Shaping a minibinder against a bacterial ArsR regulatory protein

The starting design was a 67-residue minibinder that laid its first two helices and the loop between them against its target, the bacterial regulatory protein ArsR.

Target sequence: MTEQEQLRLNARAAVLKALAHPTRLWLLEQLQQQERCVCDLTDGVNADISTVSKHLSLLKQAGIISSRRDGKQIYYRLETPCLLNMFGCIETVLEKNARTHAALIKA

Starting binder sequence: GEEELEDEFFALMDDFWAALGDDDDDEEFMKAFKTIQIKFLNGEGEIEEIVKEMKELAKKAEEAKAQ

In silico complex, binder last:
Amino acid sequence: MTEQEQLRLNARAAVLKALAHPTRLWLLEQLQQQERCVCDLTDGVNADISTVSKHLSLLKQAGIISSRRDGKQIYYRLETPCLLNMFGCIETVLEKNARTHAALIKA
Amino acid sequence: GEEELEDEFFALMDDFWAALGDDDDDEEFMKAFKTIQIKFLNGEGEIEEIVKEMKELAKKAEEAKAQ
Repeated sequence: MTEQEQLRLNARAAVLKALAHPTRLWLLEQLQQQERCVCDLTDGVNADISTVSKHLSLLKQAGIISSRRDGKQIYYRLETPCLLNMFGCIETVLEKNARTHAALIKA
Repeated sequence: GEEELEDEFFALMDDFWAALGDDDDDEEFMKAFKTIQIKFLNGEGEIEEIVKEMKELAKKAEEAKAQ
């Protein structure tokens, strides 16, 4: 593996790591619908505003979302809505795993 | 002005989370951040002091993770 190949793979892995949290996946689904402020997002999660701020900052640093400020309110926007297309692929994997698990239990 | 200090606060917040990372469950850092964030959002105190507190916290997180 070349040095450039390693850098590219590390960059891809960093984006995937940013997605790998249920709260962050939920936040992305909300942002797919529309731009939202941190207060609205916090109301929808069983977590405090500091935890939601952490998740939003991690997504922003990965380049998945962007922000704009209006006074002390921050509004976040999904920059790459195509990332959510991979949820369909993930659901296919989950469905296959559920069928395999059900088959093992019946045996 | 005040707007520039608010911009600095959000930049420092991002620096803090970049340093601390995703899988770090350090309750002391989380608690300290929450206290500073609430002061900022509620306007409790001088904005210059709140930004200074956030800068110090981000620096501590960077030092703790510089291994």

All structures and binding effects described here were computed, not measured.

On binder helix 1, E3, E6 and D7 formed salt bridges with target R69, while F10 rested on target R69 and I74. Binder D14 engaged target S57, K60 and Q61, W17 covered target K54 and S57, and D22 in the loop paired with target R24. From binder helix 2, F33, K34 and Q37 gathered around target S50, and F40 met target K72.

Each candidate applied swaps to the binder and was compared with the working design, the best found up to that point.

The binder bearing W17F+D23E was predicted to stick to the target better than the starting design. The smaller ring at 17 kept target K54 and S57 and added S53, while E23 only grazed target K54. Binder G21 gained a backbone hydrogen bond to target K54, and M30 settled against target S50. Phenylalanine may have allowed a closer fit, although neither swap was tested alone. Both entered the working design.

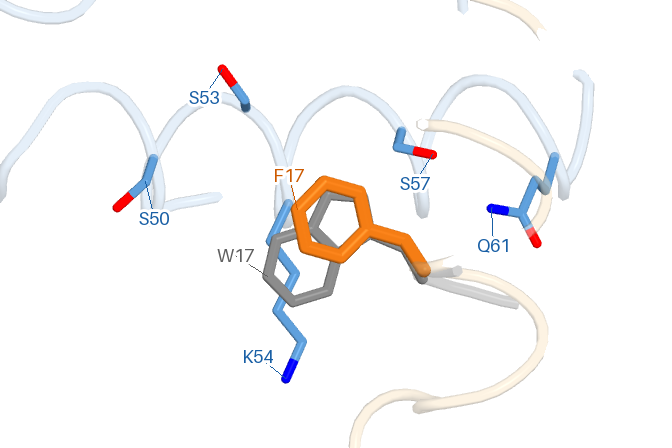
W17F is shown with target S50, S53, K54, S57 and Q61, with the old side chain gray, the new one orange and target residues blue. Here and below, any dashes link polar atoms that lie close in one sampled model; only those that persist from model to model count as bonds in the text.

For D14K+K34N, the predicted binding verdict was strongly unfavorable, and no reliable pose emerged. Binder D14 had hydrogen-bonded to target S57 and paired with target K60, so a lysine there would plausibly face repulsion. Asparagine at 34 also gave up the charge that had attracted target D48. Both swaps were discarded.

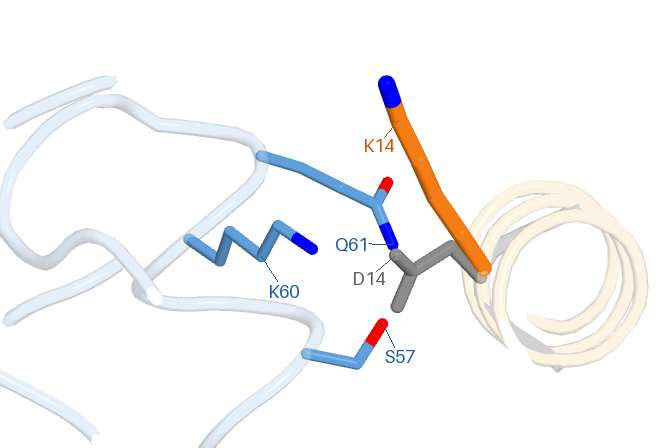
D14K is laid onto the earlier design's pose beside target S57, K60 and Q61.

When F10W+A18Q was modeled, the complex was essentially unaffected. Tryptophan kept target R69 and I74, extended to K72 and Q73, and hydrogen-bonded to the G71 backbone, while Q18 leaned on target Q61. However, binder E3, E6 and D7 lost their polar links to target R69. The added packing may simply have offset those losses, and the working design stayed unchanged.

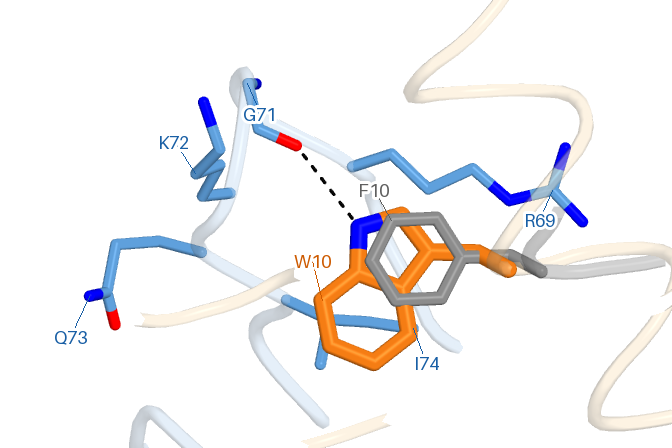
F10W is shown with target R69, G71, K72, Q73 and I74.

The binder carrying F17E+F40Y was predicted to hold the target far worse than the working design, and it could not be placed with confidence. Glutamate removed the ring that had covered target S53, K54 and S57, putting a charge where it would probably be costly to bury. Tyrosine at 40, the position beside target K72, added only a hydroxyl and seemed the milder change. Neither was kept.

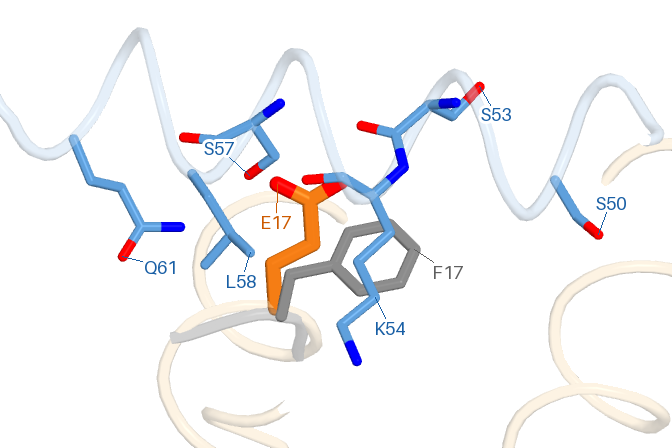
F17E is laid onto the earlier design's pose among target S50, S53, K54, S57, L58 and Q61.

With E3K+E6D, the computed verdict was neutral. Lysine at 3 lost the backbone hydrogen bond to target R69, and the shorter acid at 6 moved its salt bridge from target R69 to K72. Binder F40 also lost its backbone hydrogen bond to target K72. This end of helix 1 apparently tolerated a change of partners, but the pair was not adopted.

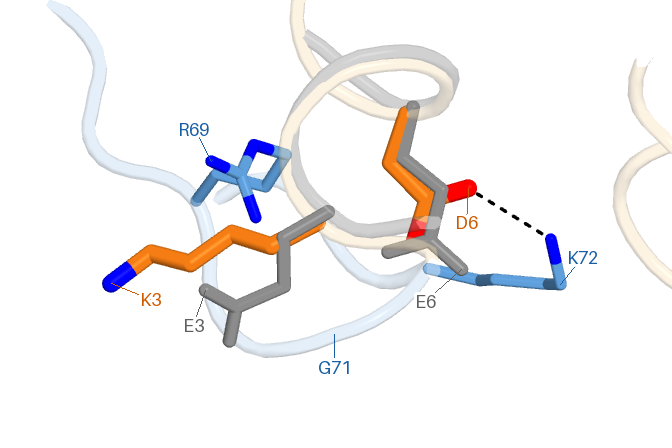
E6D and E3K are shown with target R69, G71 and K72.

Modeling K34R+M54L stabilized the complex. Arginine preserved the lysine's packing on target D48 and S50 and its salt bridge with D48, while binder Q37 gained contact with target I49. Binder position 54, in helix 3, had no steady target contact before or after. The broader charged group at 34 or altered packing within the binder could have helped, but their effects were not separated. Both swaps were carried forward.

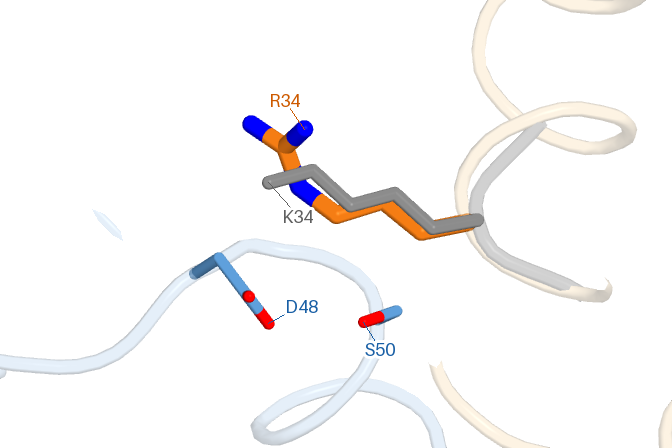
K34R is shown with target D48 and S50.

The binder with F33L+L41G was expected to bind far worse than the working design. Leucine at 33 still lay against target S50, but glycine at 41 gave up a light contact with target I49, and binder R34 stopped packing on target S50. New contacts from binder D25 to target K54 and from M30 to target S50 did not compensate. Losing a ring while introducing flexible glycine may have loosened helix 2. The candidate was rejected.

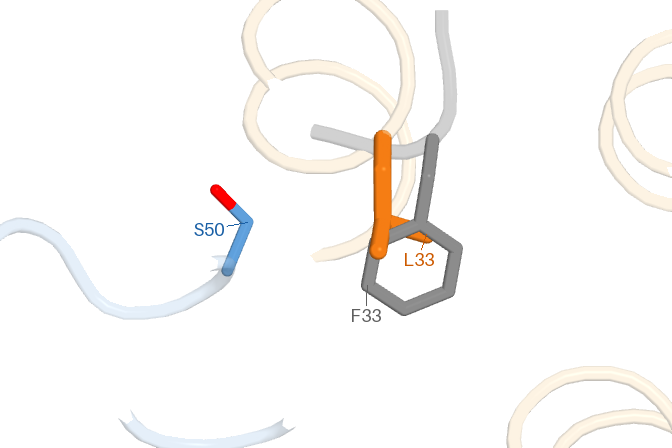
F33L is shown beside target S50.

For D7E+F33H, the predicted verdict was unfavorable. The longer acid at 7 lost its salt bridge with target R69. Histidine at 33 replaced packing on target S50 with a hydrogen bond, while binder Q37 lost its own bond to that serine's backbone. A new hydrogen bond thus did not guarantee a gain, and the working design retained D7 and F33.

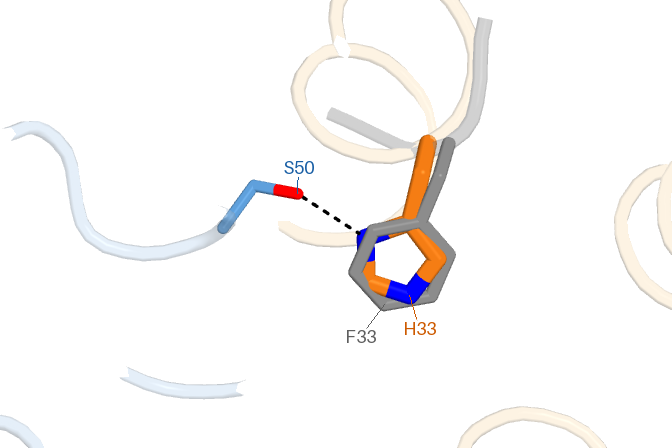
F33H is shown beside target S50.

When D7L+F17L was modeled, the complex was destabilized. Leucine at 7 could touch target R69 but could not pair with its charge, and binder E3 lost its backbone hydrogen bond there. Leucine at 17 kept target S53 and K54 but no longer reached S57, suggesting that a flat ring covered this helix face better. Although binder A18 gained packing on target Q61, both swaps were dropped.

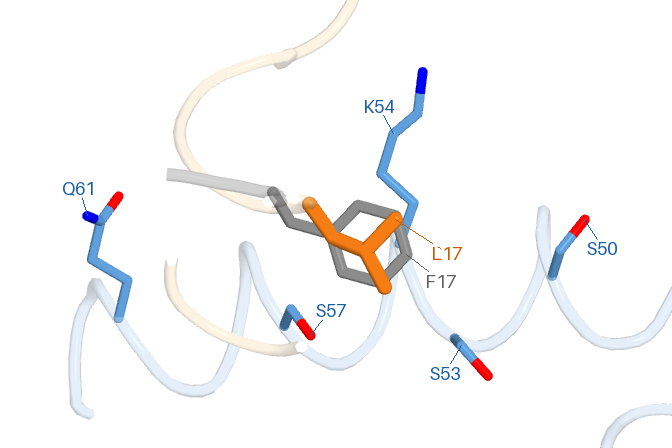
F17L is shown with target S50, S53, K54, S57 and Q61.

The binder bearing L41P was predicted to stick far worse than the working design, with no dependable pose. Leucine had only brushed target I49 and K72, so lost contact seemed an insufficient explanation. Proline lacks the backbone hydrogen that a helix needs, and it probably distorted helix 2 near the contacts made by binder Q37 and F40. Leucine stayed.

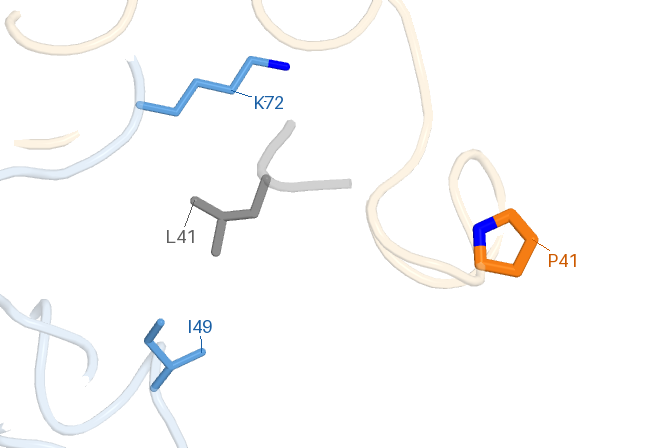
L41P is laid onto the earlier design's pose near target I49 and K72.

Looking at R34S+F40Y, the computed verdict was neutral. Serine gave up the salt bridge with target D48 and barely reached target S50, whereas tyrosine reproduced the phenylalanine's contacts with target K72. Binder E6 gained a salt bridge to that lysine as F10 lost contact with it. This tolerance suggested that D14K and F17E, rather than their partners at 34 and 40, had driven the large predicted losses earlier. The working design was left as it was.

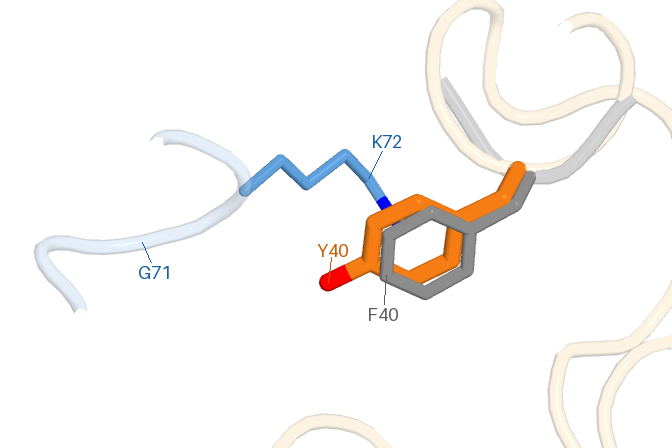
F40Y is shown with target G71 and K72.

When F10E was modeled, the complex was stabilized. Phenylalanine had rested on target R69, K72 and I74. Glutamate kept the I74 contact while forming a salt bridge with target K60 and a hydrogen bond to target S67, and binder D14 gained packing on target K60. The acid apparently satisfied polar partners that a ring could not. As the sole swap, it accounted for the predicted gain and joined the working design.

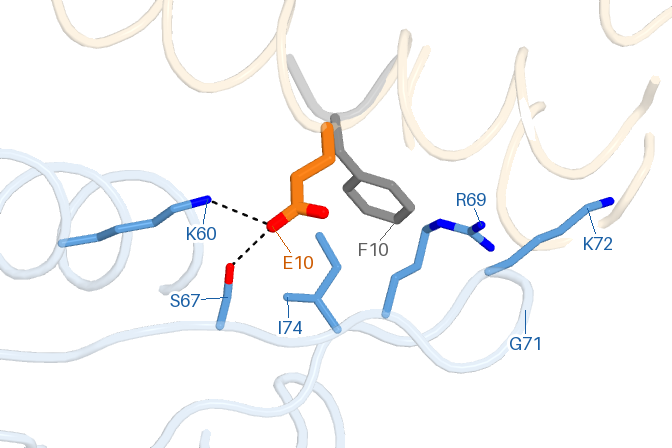
F10E is shown with target K60, S67, R69, G71, K72 and I74.

The binder carrying L41R was predicted to hold the target less well than the working design. Leucine now packed on target K72, whereas arginine lay against target I49 instead. Its positive charge may have been unwelcome near the lysine, and the swap was not kept.

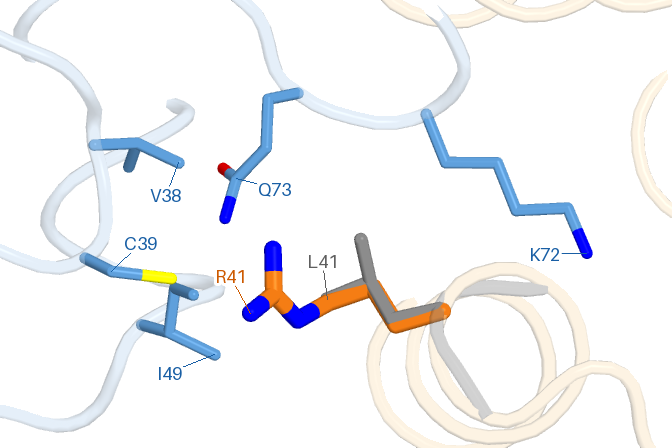
L41R is shown with target V38, C39, I49, K72 and Q73.

For G43S+I47T, the predicted verdict was neutral. Serine in the binder's loop turned a faint contact with target K72 into a hydrogen bond, and threonine in helix 3 came just within reach of the same lysine. Binder E23 meanwhile lost its backbone hydrogen bond to target K54. The exchange brought no clear benefit and was not carried forward.

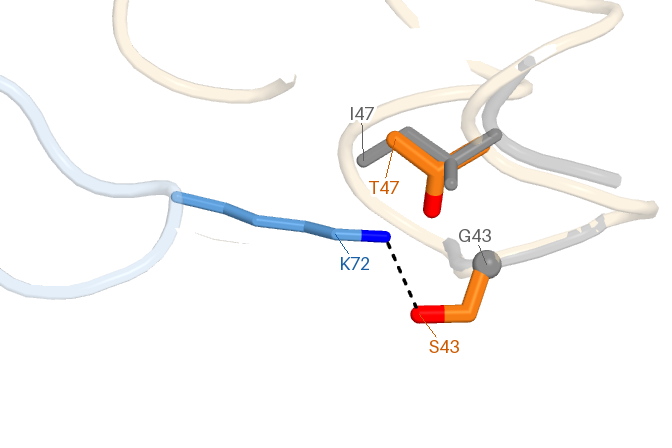
G43S and I47T are shown with target K72.

Modeling D24N+L41R destabilized the complex. Binder position 24, previously without a steady contact, gained a backbone hydrogen bond to target K54 as E23 lost one. Arginine at 41 again traded target K72 for I49. The outcome resembled that of L41R alone, so D24N appeared to matter little, and both were discarded.

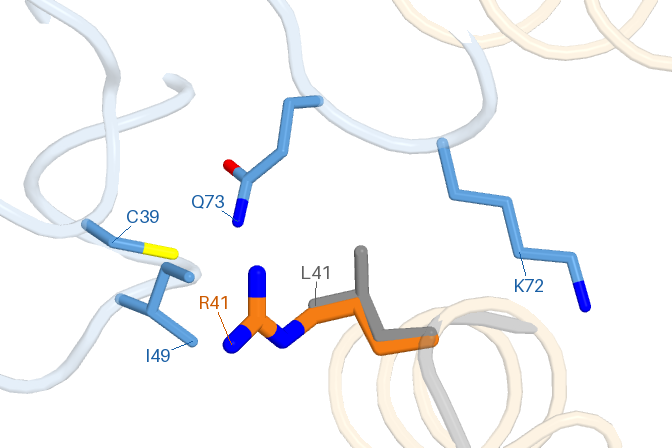
L41R is shown with target C39, I49, K72 and Q73.

The binder with L41R+E46S was expected to bind worse than the working design. Binder loop position 46 made no steady target contact as either residue, and arginine at 41 once more left target K72 for I49. Removing the acid evidently did not make up for the arginine, so the working design stood.

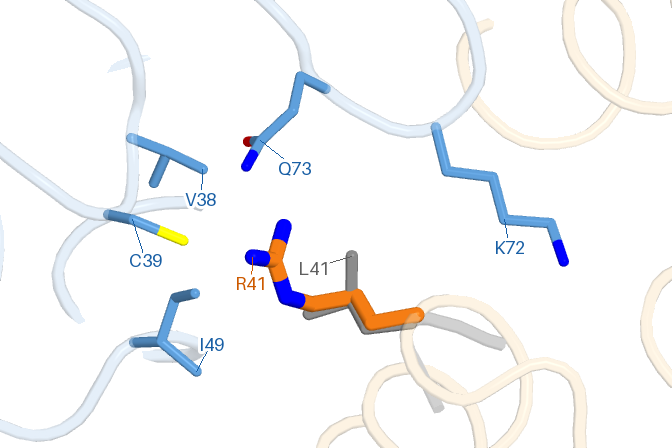
L41R is shown among target V38, C39, I49, K72 and Q73.

With D24N+A58L, the computed verdict was strongly unfavorable. Neither binder position had a steady target contact before or after, so the contacts did not explain the result. Since D24N had seemed to matter little earlier, the bulkier leucine in helix 3 may have crowded the binder's own fold. Neither swap was retained.

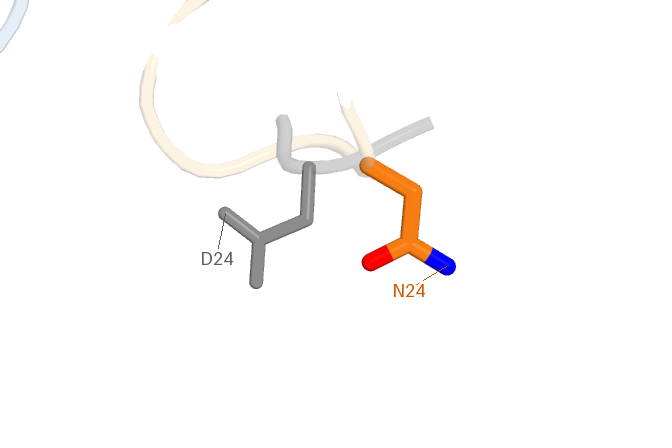
D24N is shown with no target residue close enough to be drawn.

When E10M+A18G was modeled, the complex was destabilized. Methionine packed on target R69 and I74, much as phenylalanine once had, but surrendered the glutamate's bonds to target K60 and S67. Position 18 barely met target Q61 either way, though glycine may also have weakened helix 1. The candidate was set aside.

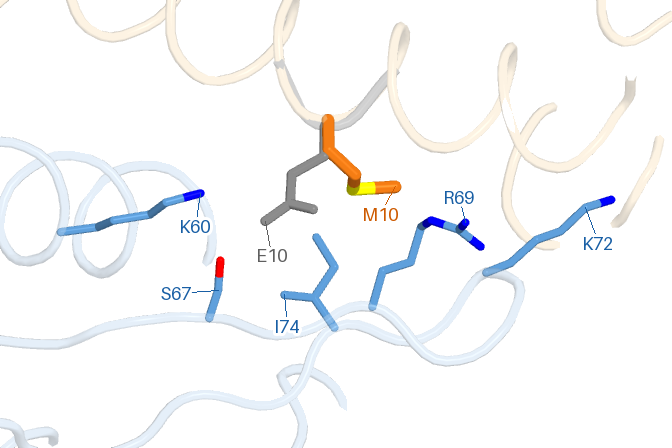
E10M is shown with target K60, S67, R69, K72 and I74.

The best design overall therefore combined F10E+W17F+D23E+K34R+M54L. It was predicted to bind far better than the starting design, with a confidently modeled interface.

Final binder sequence: GEEELEDEFEALMDDFFAALGDEDDDEEFMKAFRTIQIKFLNGEGEIEEIVKELKELAKKAEEAKAQ

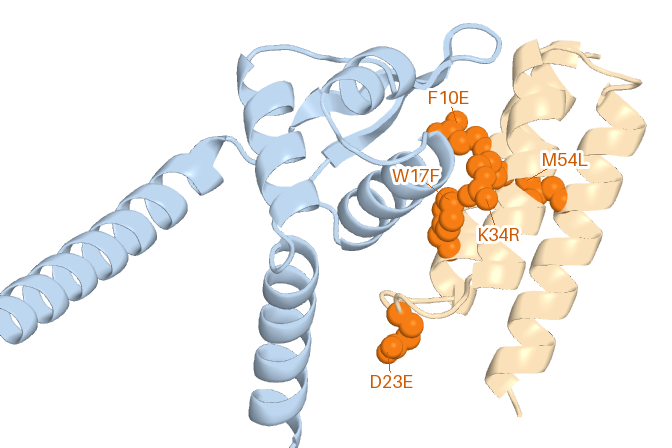
The whole final complex is shown with the target pale blue, the binder pale orange and the side chains that differ from the start as orange spheres.

For this target, the predictions favored acidic side chains along binder helix 1: glutamate at 10 and aspartate at 14 facing target K60 and its neighboring serines, and aspartate at 7 facing target R69. Positions 3 and 6 were more forgiving. Phenylalanine was preferred at binder 17, over target S53, K54 and S57, and at 33, against target S50, although both were judged only from paired swaps. The loop supplied backbone bonds to target K54 and an acid, D22, for target R24.

On binder helix 2, the favored design used Q37 to hydrogen-bond with target S50 and S53, an aromatic ring at 40 and leucine at 41 against target K72, and arginine at 34 beside target D48, though that salt bridge appeared dispensable. The predictions argued against a positive charge at binder 14 or 41, an acid at 17, proline or probably glycine within the contacting helices, and probably extra bulk at 58.